# Mutating a nanobody against a Fur family regulator

Our target is a Fur family ferric uptake transcriptional regulator from Phycicoccus.

Here is its sequence: MNPAVGYLTHLADQEGVTPIHNHEPSFWLRARLVDLHSRWNTGRMLTCRHVLTQPGGVFITALWLPEVMVCTSCAVDALRLPAAADLTCDRCSAPDPKTRAVAVDEQGVIVTFGLCPDCYRREMPA

And our starting nanobody, numbered sequentially along the chain: QVQLVESGGGLVQAGGSLRLSCAASGIISGIILMGWYRQAPGKERELVAGIEIGDGGTYYADSVKGRFTISRDNAKNTVYLQMNSLKPEDTAVYYCAALDTAGRPKLYWGQGTQVTVSS

The predicted pose of the binder on its target:
Amino acid sequence: MNPAVGYLTHLADQEGVTPIHNHEPSFWLRARLVDLHSRWNTGRMLTCRHVLTQPGGVFITALWLPEVMVCTSCAVDALRLPAAADLTCDRCSAPDPKTRAVAVDEQGVIVTFGLCPDCYRREMPA
Amino acid sequence: QVQLVESGGGLVQAGGSLRLSCAASGIISGIILMGWYRQAPGKERELVAGIEIGDGGTYYADSVKGRFTISRDNAKNTVYLQMNSLKPEDTAVYYCAALDTAGRPKLYWGQGTQVTVSS
Repeated sequence: MNPAVGYLTHLADQEGVTPIHNHEPSFWLRARLVDLHSRWNTGRMLTCRHVLTQPGGVFITALWLPEVMVCTSCAVDALRLPAAADLTCDRCSAPDPKTRAVAVDEQGVIVTFGLCPDCYRREMPA
Repeated sequence: QVQLVESGGGLVQAGGSLRLSCAASGIISGIILMGWYRQAPGKERELVAGIEIGDGGTYYADSVKGRFTISRDNAKNTVYLQMNSLKPEDTAVYYCAALDTAGRPKLYWGQGTQVTVSS
């Protein structure tokens, strides 16, 4: 089993972060993931040290803070999961009090972001 | 709110040394990570070194390992970058960054300090 999938289950059960299990991401999400991969490949990240000492570990970043990547033990504090307090949708940029924290697994890196109800429906599999 | 002020940049010959400082002020109790980035003309900003505020764990980009040292002085809320054996390719604007988690996590940036290494 992919350890990131196990951690997504933990986030759902314990931190209020809803996983999106979609092997065909939307056009919007694909574009965001391409940008993240560029950052990862060029080292443009501020990390906790555990990212370097745990090469097979599960790491987390956020679309609203793409310059930061941390391990699972640092993530709750470093990203203040579930980061619902800002209540701004990361897809449409609109403030919405019903914005929910969601996450996807991108090749062992968990990417979290907030979606308003309309954008949440657009990102869910059919 | 966090303010970061860099200092210590300047002109130095290749092989020389500089020490950069980044003083943090404001509401700083939520800062858990600090680091140095640099941006050369025509290039994207890149991570140089980072330090974890709690246990002092440090890490470095491969291009600076063995030459640069990040450290901090808790009493002064200041992070340092000691840069030794400088090369012309180290020429860049150096920026301090801090991850604050007092509210929604946010990365704060300093204004930058110019480092120029002549051959």

Every structure and every effect on binding that follows is a computational prediction, not a measurement.

## G35V/D55L/L99F

Our first candidate mutates all three binding loops. Gly35 in CDR1 grazes target Leu46, Asp55 in CDR2 forms a salt bridge with target Arg49, and Leu99 in CDR3 rests against target Val68 and Ala78.

It ranks worse than the start, which remains our working design. With no reliable pose, we can only suspect the lost charge or the added bulk.

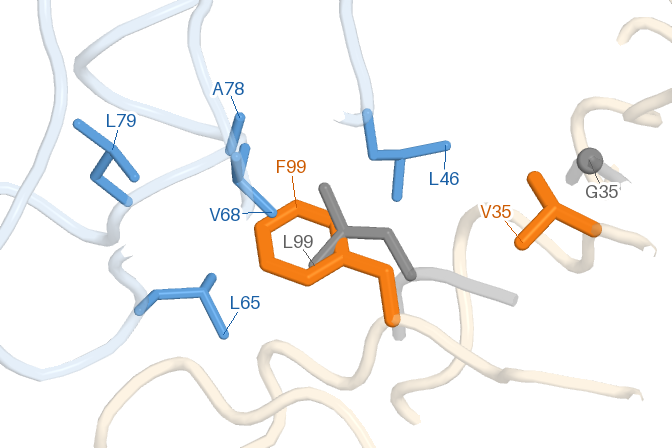
L99F and G35V near target Leu46, Val68 and Ala78, with old side chains gray, new ones orange and target residues blue. The close-ups each come from a single predicted structure, whose polar contacts are dashed; the description keeps to bonds found in a majority of the models.

## L33N/P105G

Next, Leu33 in CDR1 touches target Leu46, while Pro105 in CDR3 nestles among target Trp64, Ala78, Leu79 and Arg80.

Predicted affinity falls, and the nanobody's placement becomes uncertain. Both mutations remove nonpolar surface, and glycine may also loosen the loop.

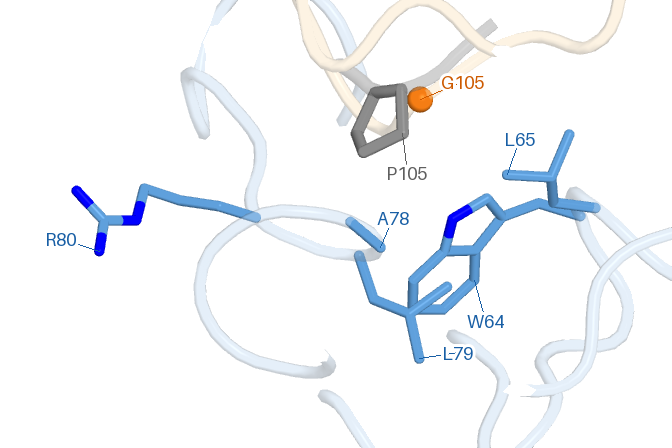
P105G beside target Trp64, Leu79 and Arg80.

## T58A/Y59D

Now to CDR2. Thr58 has no lasting contact. Tyr59 hydrogen-bonds to the backbone of target Thr47 and lies along target Thr47, Cys48, Arg49 and Leu52.

This candidate ranks better and becomes the working design. Asp59 forms a salt bridge with target Arg49 and touches target Leu52 and Thr53, while Ala58 only brushes that arginine. The new charge pair plausibly helps, but other contacts move too. Binder Leu33 switches to target Cys48, and binder Tyr37 shifts its hydrogen bond from the backbone of target Leu46 to that of Thr47. Binder Gly57 gains a hydrogen bond to target Arg49 as binder Glu52 loses one.

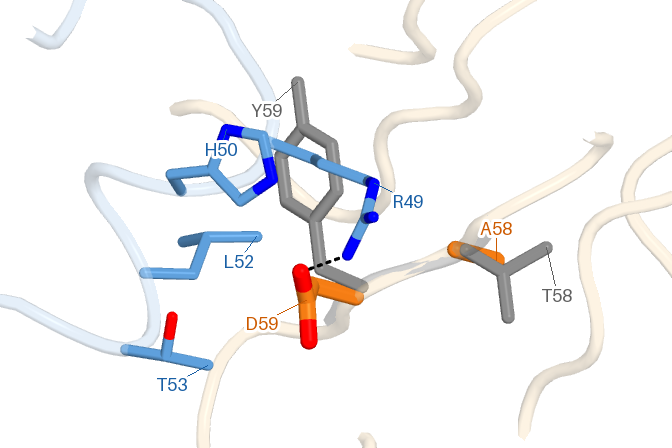
Y59D and T58A near target Arg49, Leu52 and Thr53, with the old binder overlaid on the new pose.

## E52D/G103Q

Glu52 in CDR2 pairs with target Arg49 and hydrogen-bonds to target His50. Gly103 in CDR3 hydrogen-bonds through its backbone to target Arg80.

Computed binding goes up, so we keep both. Asp52 retains the salt bridge without the histidine bond, and Gln103 retains the backbone bond. Perhaps the shorter acid has less flexibility to lose, but the contacts don't explain the gain.

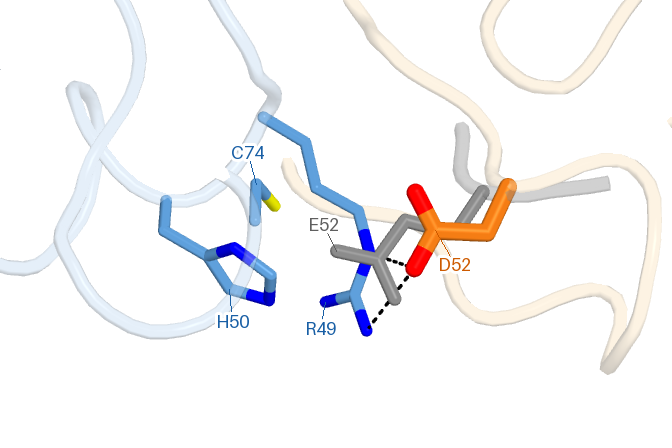
E52D beside target Arg49 and His50.

## L33I/G56N

Binder Leu33 now leans on target Cys48, and Gly56 in CDR2 has no steady partner.

The pair scores above the working design and is carried forward. Ile33 touches the same cysteine, Asn56 finds no partner, and binder Pro105 loses target Ala78. Isoleucine's branching might fit better, though no new contact shows it.

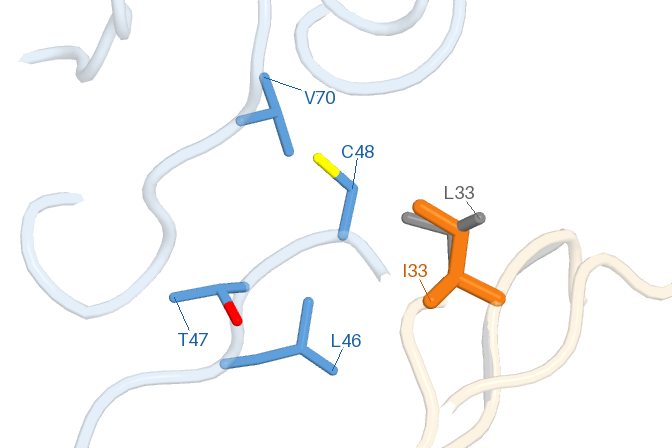
L33I near target Leu46 and Cys48.

## T101W/P105L

Back in CDR3, Thr101 sits against target Ala78 and Arg80, and Pro105 against target Trp64, Leu79 and Arg80.

Predicted affinity falls sharply, and we keep neither. No dependable pose emerges. Tryptophan may be too large here, or the loop may need proline's rigidity.

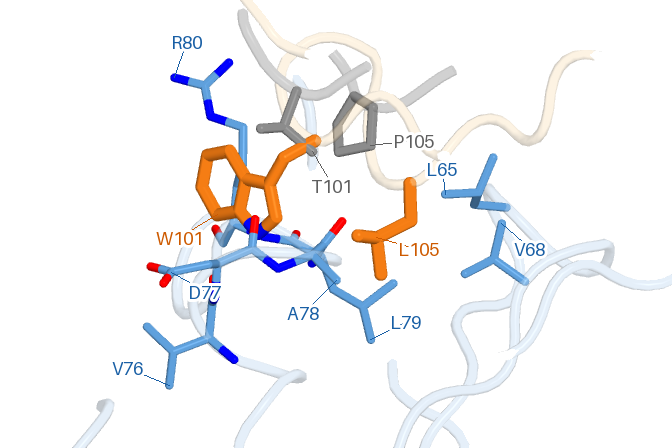
T101W and P105L overlaid on the earlier pose, near target Ala78, Leu79 and Arg80.

## D59Q/P105Q

What about two glutamines? One replaces binder Asp59, a salt-bridge partner of target Arg49. The other replaces binder Pro105, beside target Trp64, Leu79 and Arg80.

The candidate ranks far worse than the working design and cannot be placed reliably. Losing either the charge or the ring could account for that.

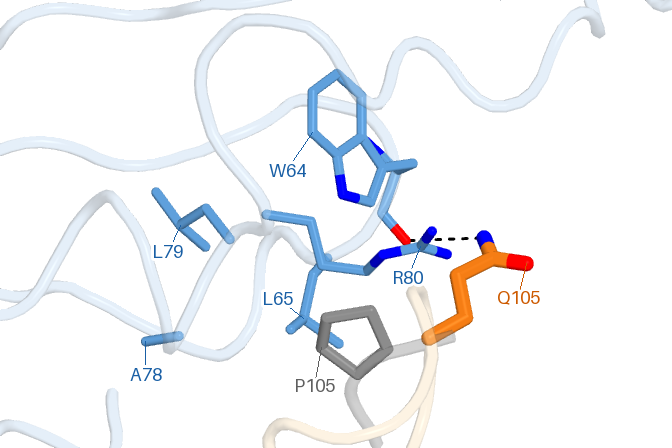
P105Q near target Trp64, Leu79 and Arg80.

## A98I/P105D

In CDR3, Ala98 just reaches target Leu46, and Pro105 again starts against target Trp64, Leu79 and Arg80.

Computed binding goes down steeply, but we have a pose to inspect. Ile98 still only grazes target Leu46, and Asp105 scarcely meets target Trp64 and Leu65. Binder Gln103 loses its bond to target Arg80, and binder Leu107 loses target Val68. A charge probably suits this largely nonpolar patch poorly, although Ile98 may contribute.

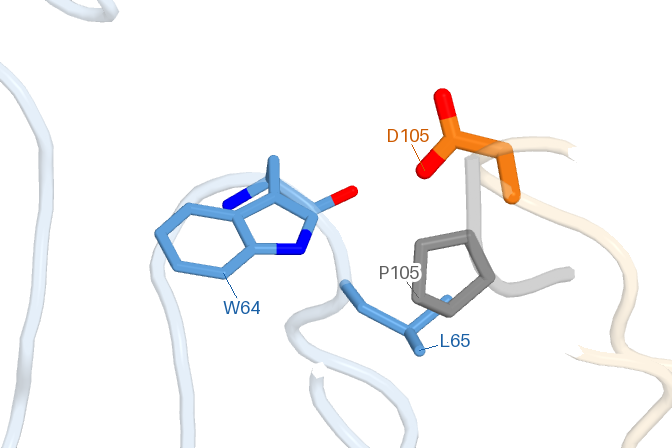
P105D near target Trp64 and Leu65, with the old binder overlaid on the new pose.

## G50D/G57Y/D59W

These CDR2 positions all meet target Arg49: Gly50 faintly, Gly57 through a backbone hydrogen bond, and Asp59 through a salt bridge.

This candidate scores far below the working design, with no trustworthy pose. Two aromatic side chains may crowd the arginine, and an acid at binder position 50 does not rescue the combination.

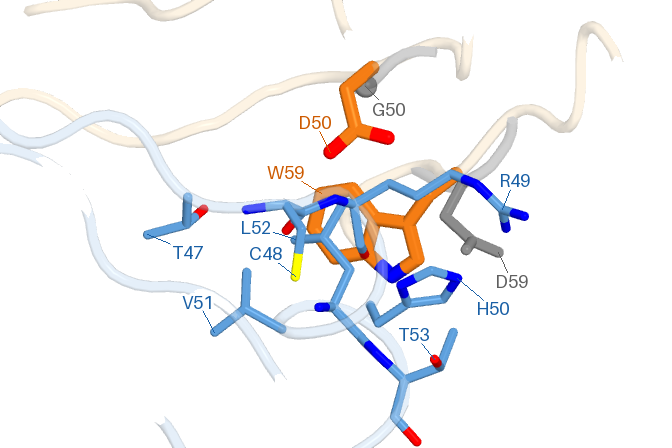
D59W and G50D overlaid on the earlier pose, around target Arg49 and Leu52.

## I33N/L99Y

Binder Ile33 contacts target Cys48, while binder Leu99 lies among target Leu46, Val68 and Ala78.

We see a large fall in predicted affinity, and the new contacts are uncertain. Both mutations bring polar groups to nonpolar contacts, which is likely costly, and tyrosine also needs more room.

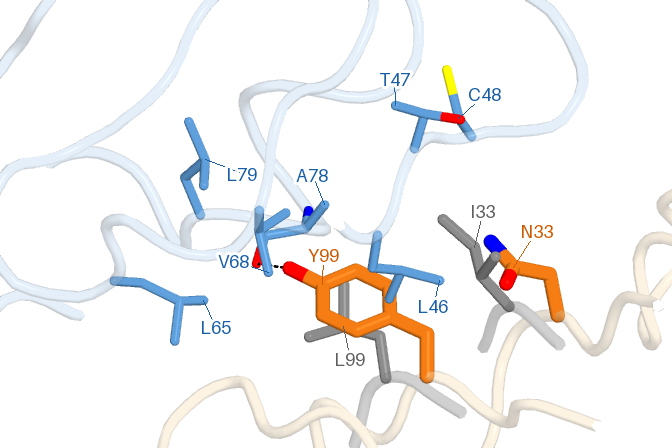
L99Y and I33N near target Cys48, Val68 and Ala78.

## I33L/G57D

Here binder Ile33, against target Cys48, returns to leucine. Binder Gly57, whose backbone bonds to target Arg49, becomes an acid.

The result ranks worse, so the working design stands. Yet both contacts survive, Asp57 adds a salt bridge to target Arg49, and binder Arg104 gains one to target Asp90. So more contacts need not mean a better prediction. Isoleucine may be preferable, or the binder's clustered acids may repel one another.

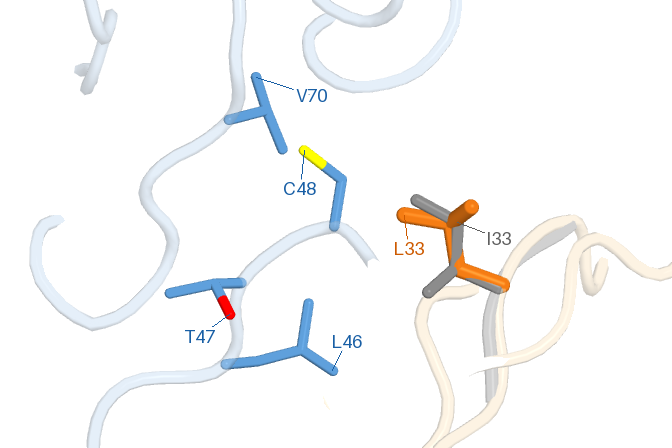
I33L near target Leu46 and Cys48.

## D52Y/D59N

Now we neutralize binder Asp52 and Asp59, both salt-bridged to target Arg49.

Computed binding goes far down. The pose shifts and both bridges vanish: Tyr52 lies against target Cys48 and Cys74, while Asn59 keeps only target Leu52. This suggests the acids help position the nanobody, though tyrosine's bulk could also displace it.

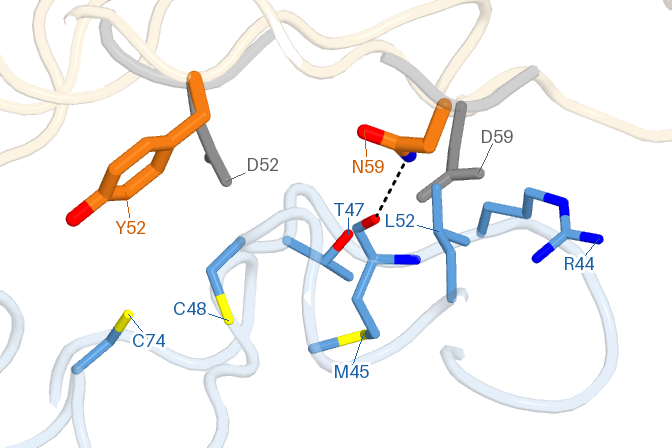
D59N and D52Y near target Cys48, Leu52 and Cys74, with the old binder overlaid on the new pose.

## D52Y/A102D/L107I

Binder Asp52, remember, pairs with target Arg49. In CDR3, Ala102 skims target Arg80, and Leu107 touches target Leu46, Glu67 and Val68.

Against the working design, this ranks far worse and yields no reliable pose. Tyr52, shared with the previous candidate, is a natural suspect, but we cannot separate it from its companions.

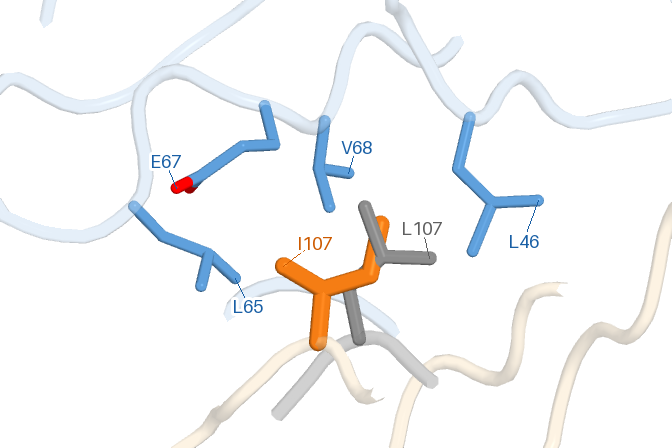
L107I near target Leu46, Glu67 and Val68.

## G50R/A102Y

Two small binder residues grow here. Gly50 lightly touches target Arg49, as Ala102 does target Arg80.

Predicted affinity falls a long way, leaving the pose unresolved. The new arginine may repel target Arg49, and either large side chain could clash.

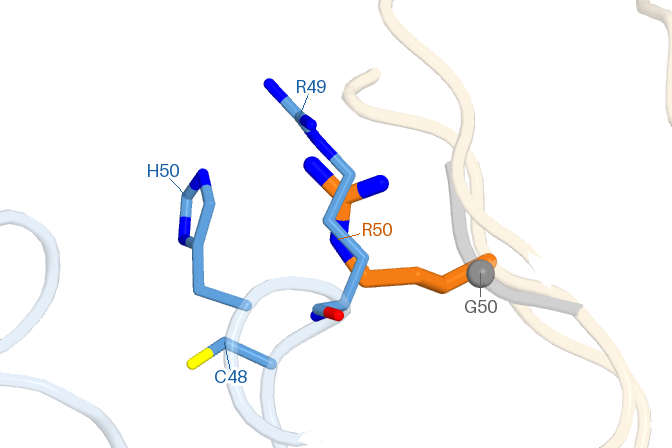
G50R overlaid on the earlier pose, near target Cys48, Arg49 and His50.

## M34S/G57A/L107Y

Met34 in CDR1 makes no steady contact. Binder Gly57 bonds through its backbone to target Arg49, and binder Leu107 meets target Leu46, Glu67 and Val68.

This candidate scores above the working design and replaces it. Tyr107 lies against target Leu65, Glu67 and Val68 and hydrogen-bonds to the glutamate, while binder Ala97 and Trp109 pick up target Leu46. Ala57 keeps the backbone bond, and Ser34 has no steady partner. Tyrosine's ring and hydroxyl plausibly suit this mixed surface, but the gain belongs to the trio.

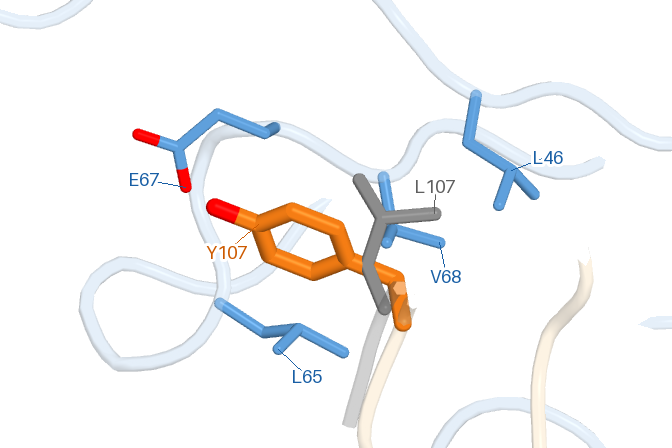
L107Y beside target Leu65, Glu67 and Val68.

## I33Y/L99F

Aromatic residues now replace binder Ile33, on target Cys48, and binder Leu99, among target Leu46, Val68 and Ala78.

Computed binding goes down sharply, with no convincing placement. The rings may simply be too large for these sites.

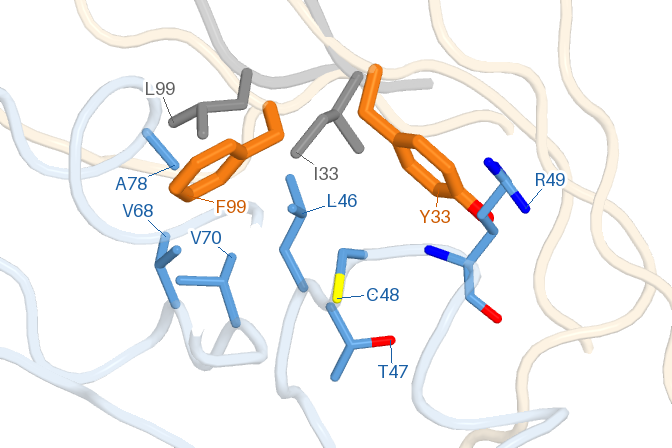
L99F and I33Y overlaid on the earlier pose, near target Cys48, Val68 and Ala78.

## L33I/M34S/E52D/G56N/G57A/T58A/Y59D/G103Q/L107Y

Together, these mutations give our best design, which ranks far better than the start and has a confidently predicted interface.

Its sequence is: QVQLVESGGGLVQAGGSLRLSCAASGIISGIIISGWYRQAPGKERELVAGIDIGDNAADYADSVKGRFTISRDNAKNTVYLQMNSLKPEDTAVYYCAALDTAQRPKYYWGQGTQVTVSS

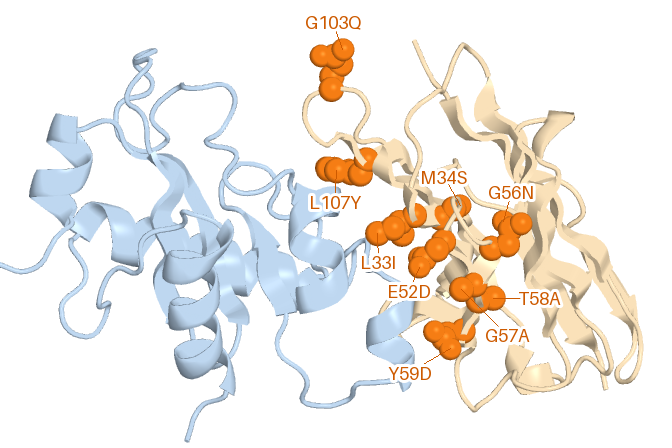
The final complex, with the target pale blue, the binder pale orange and side chains that differ from the start as orange spheres.

So what does this target want? No mutation appears alone, so we are inferring from combinations.

Around target Arg49, the predictions favor short acids at binder positions 52 and 59, with glycine or alanine at 57 supplying a backbone hydrogen bond. They favor medium aliphatic side chains nearby: binder Ile33 on target Cys48, and binder Leu99 among target Leu46, Val68 and Ala78.

Further along CDR3, they favor Pro105 against target Trp64, Leu79 and Arg80, and Tyr107 beside target Glu67. Binder Tyr37, Thr101 and Arg104 add polar links to target Thr47, Arg80 and Asp86, respectively.

As for what to avoid, every candidate that replaces binder Pro105 ranks worse. So does every one that removes an acid paired with target Arg49, puts a charge at binder position 50, or gives binder position 33 or 99 a polar or aromatic side chain.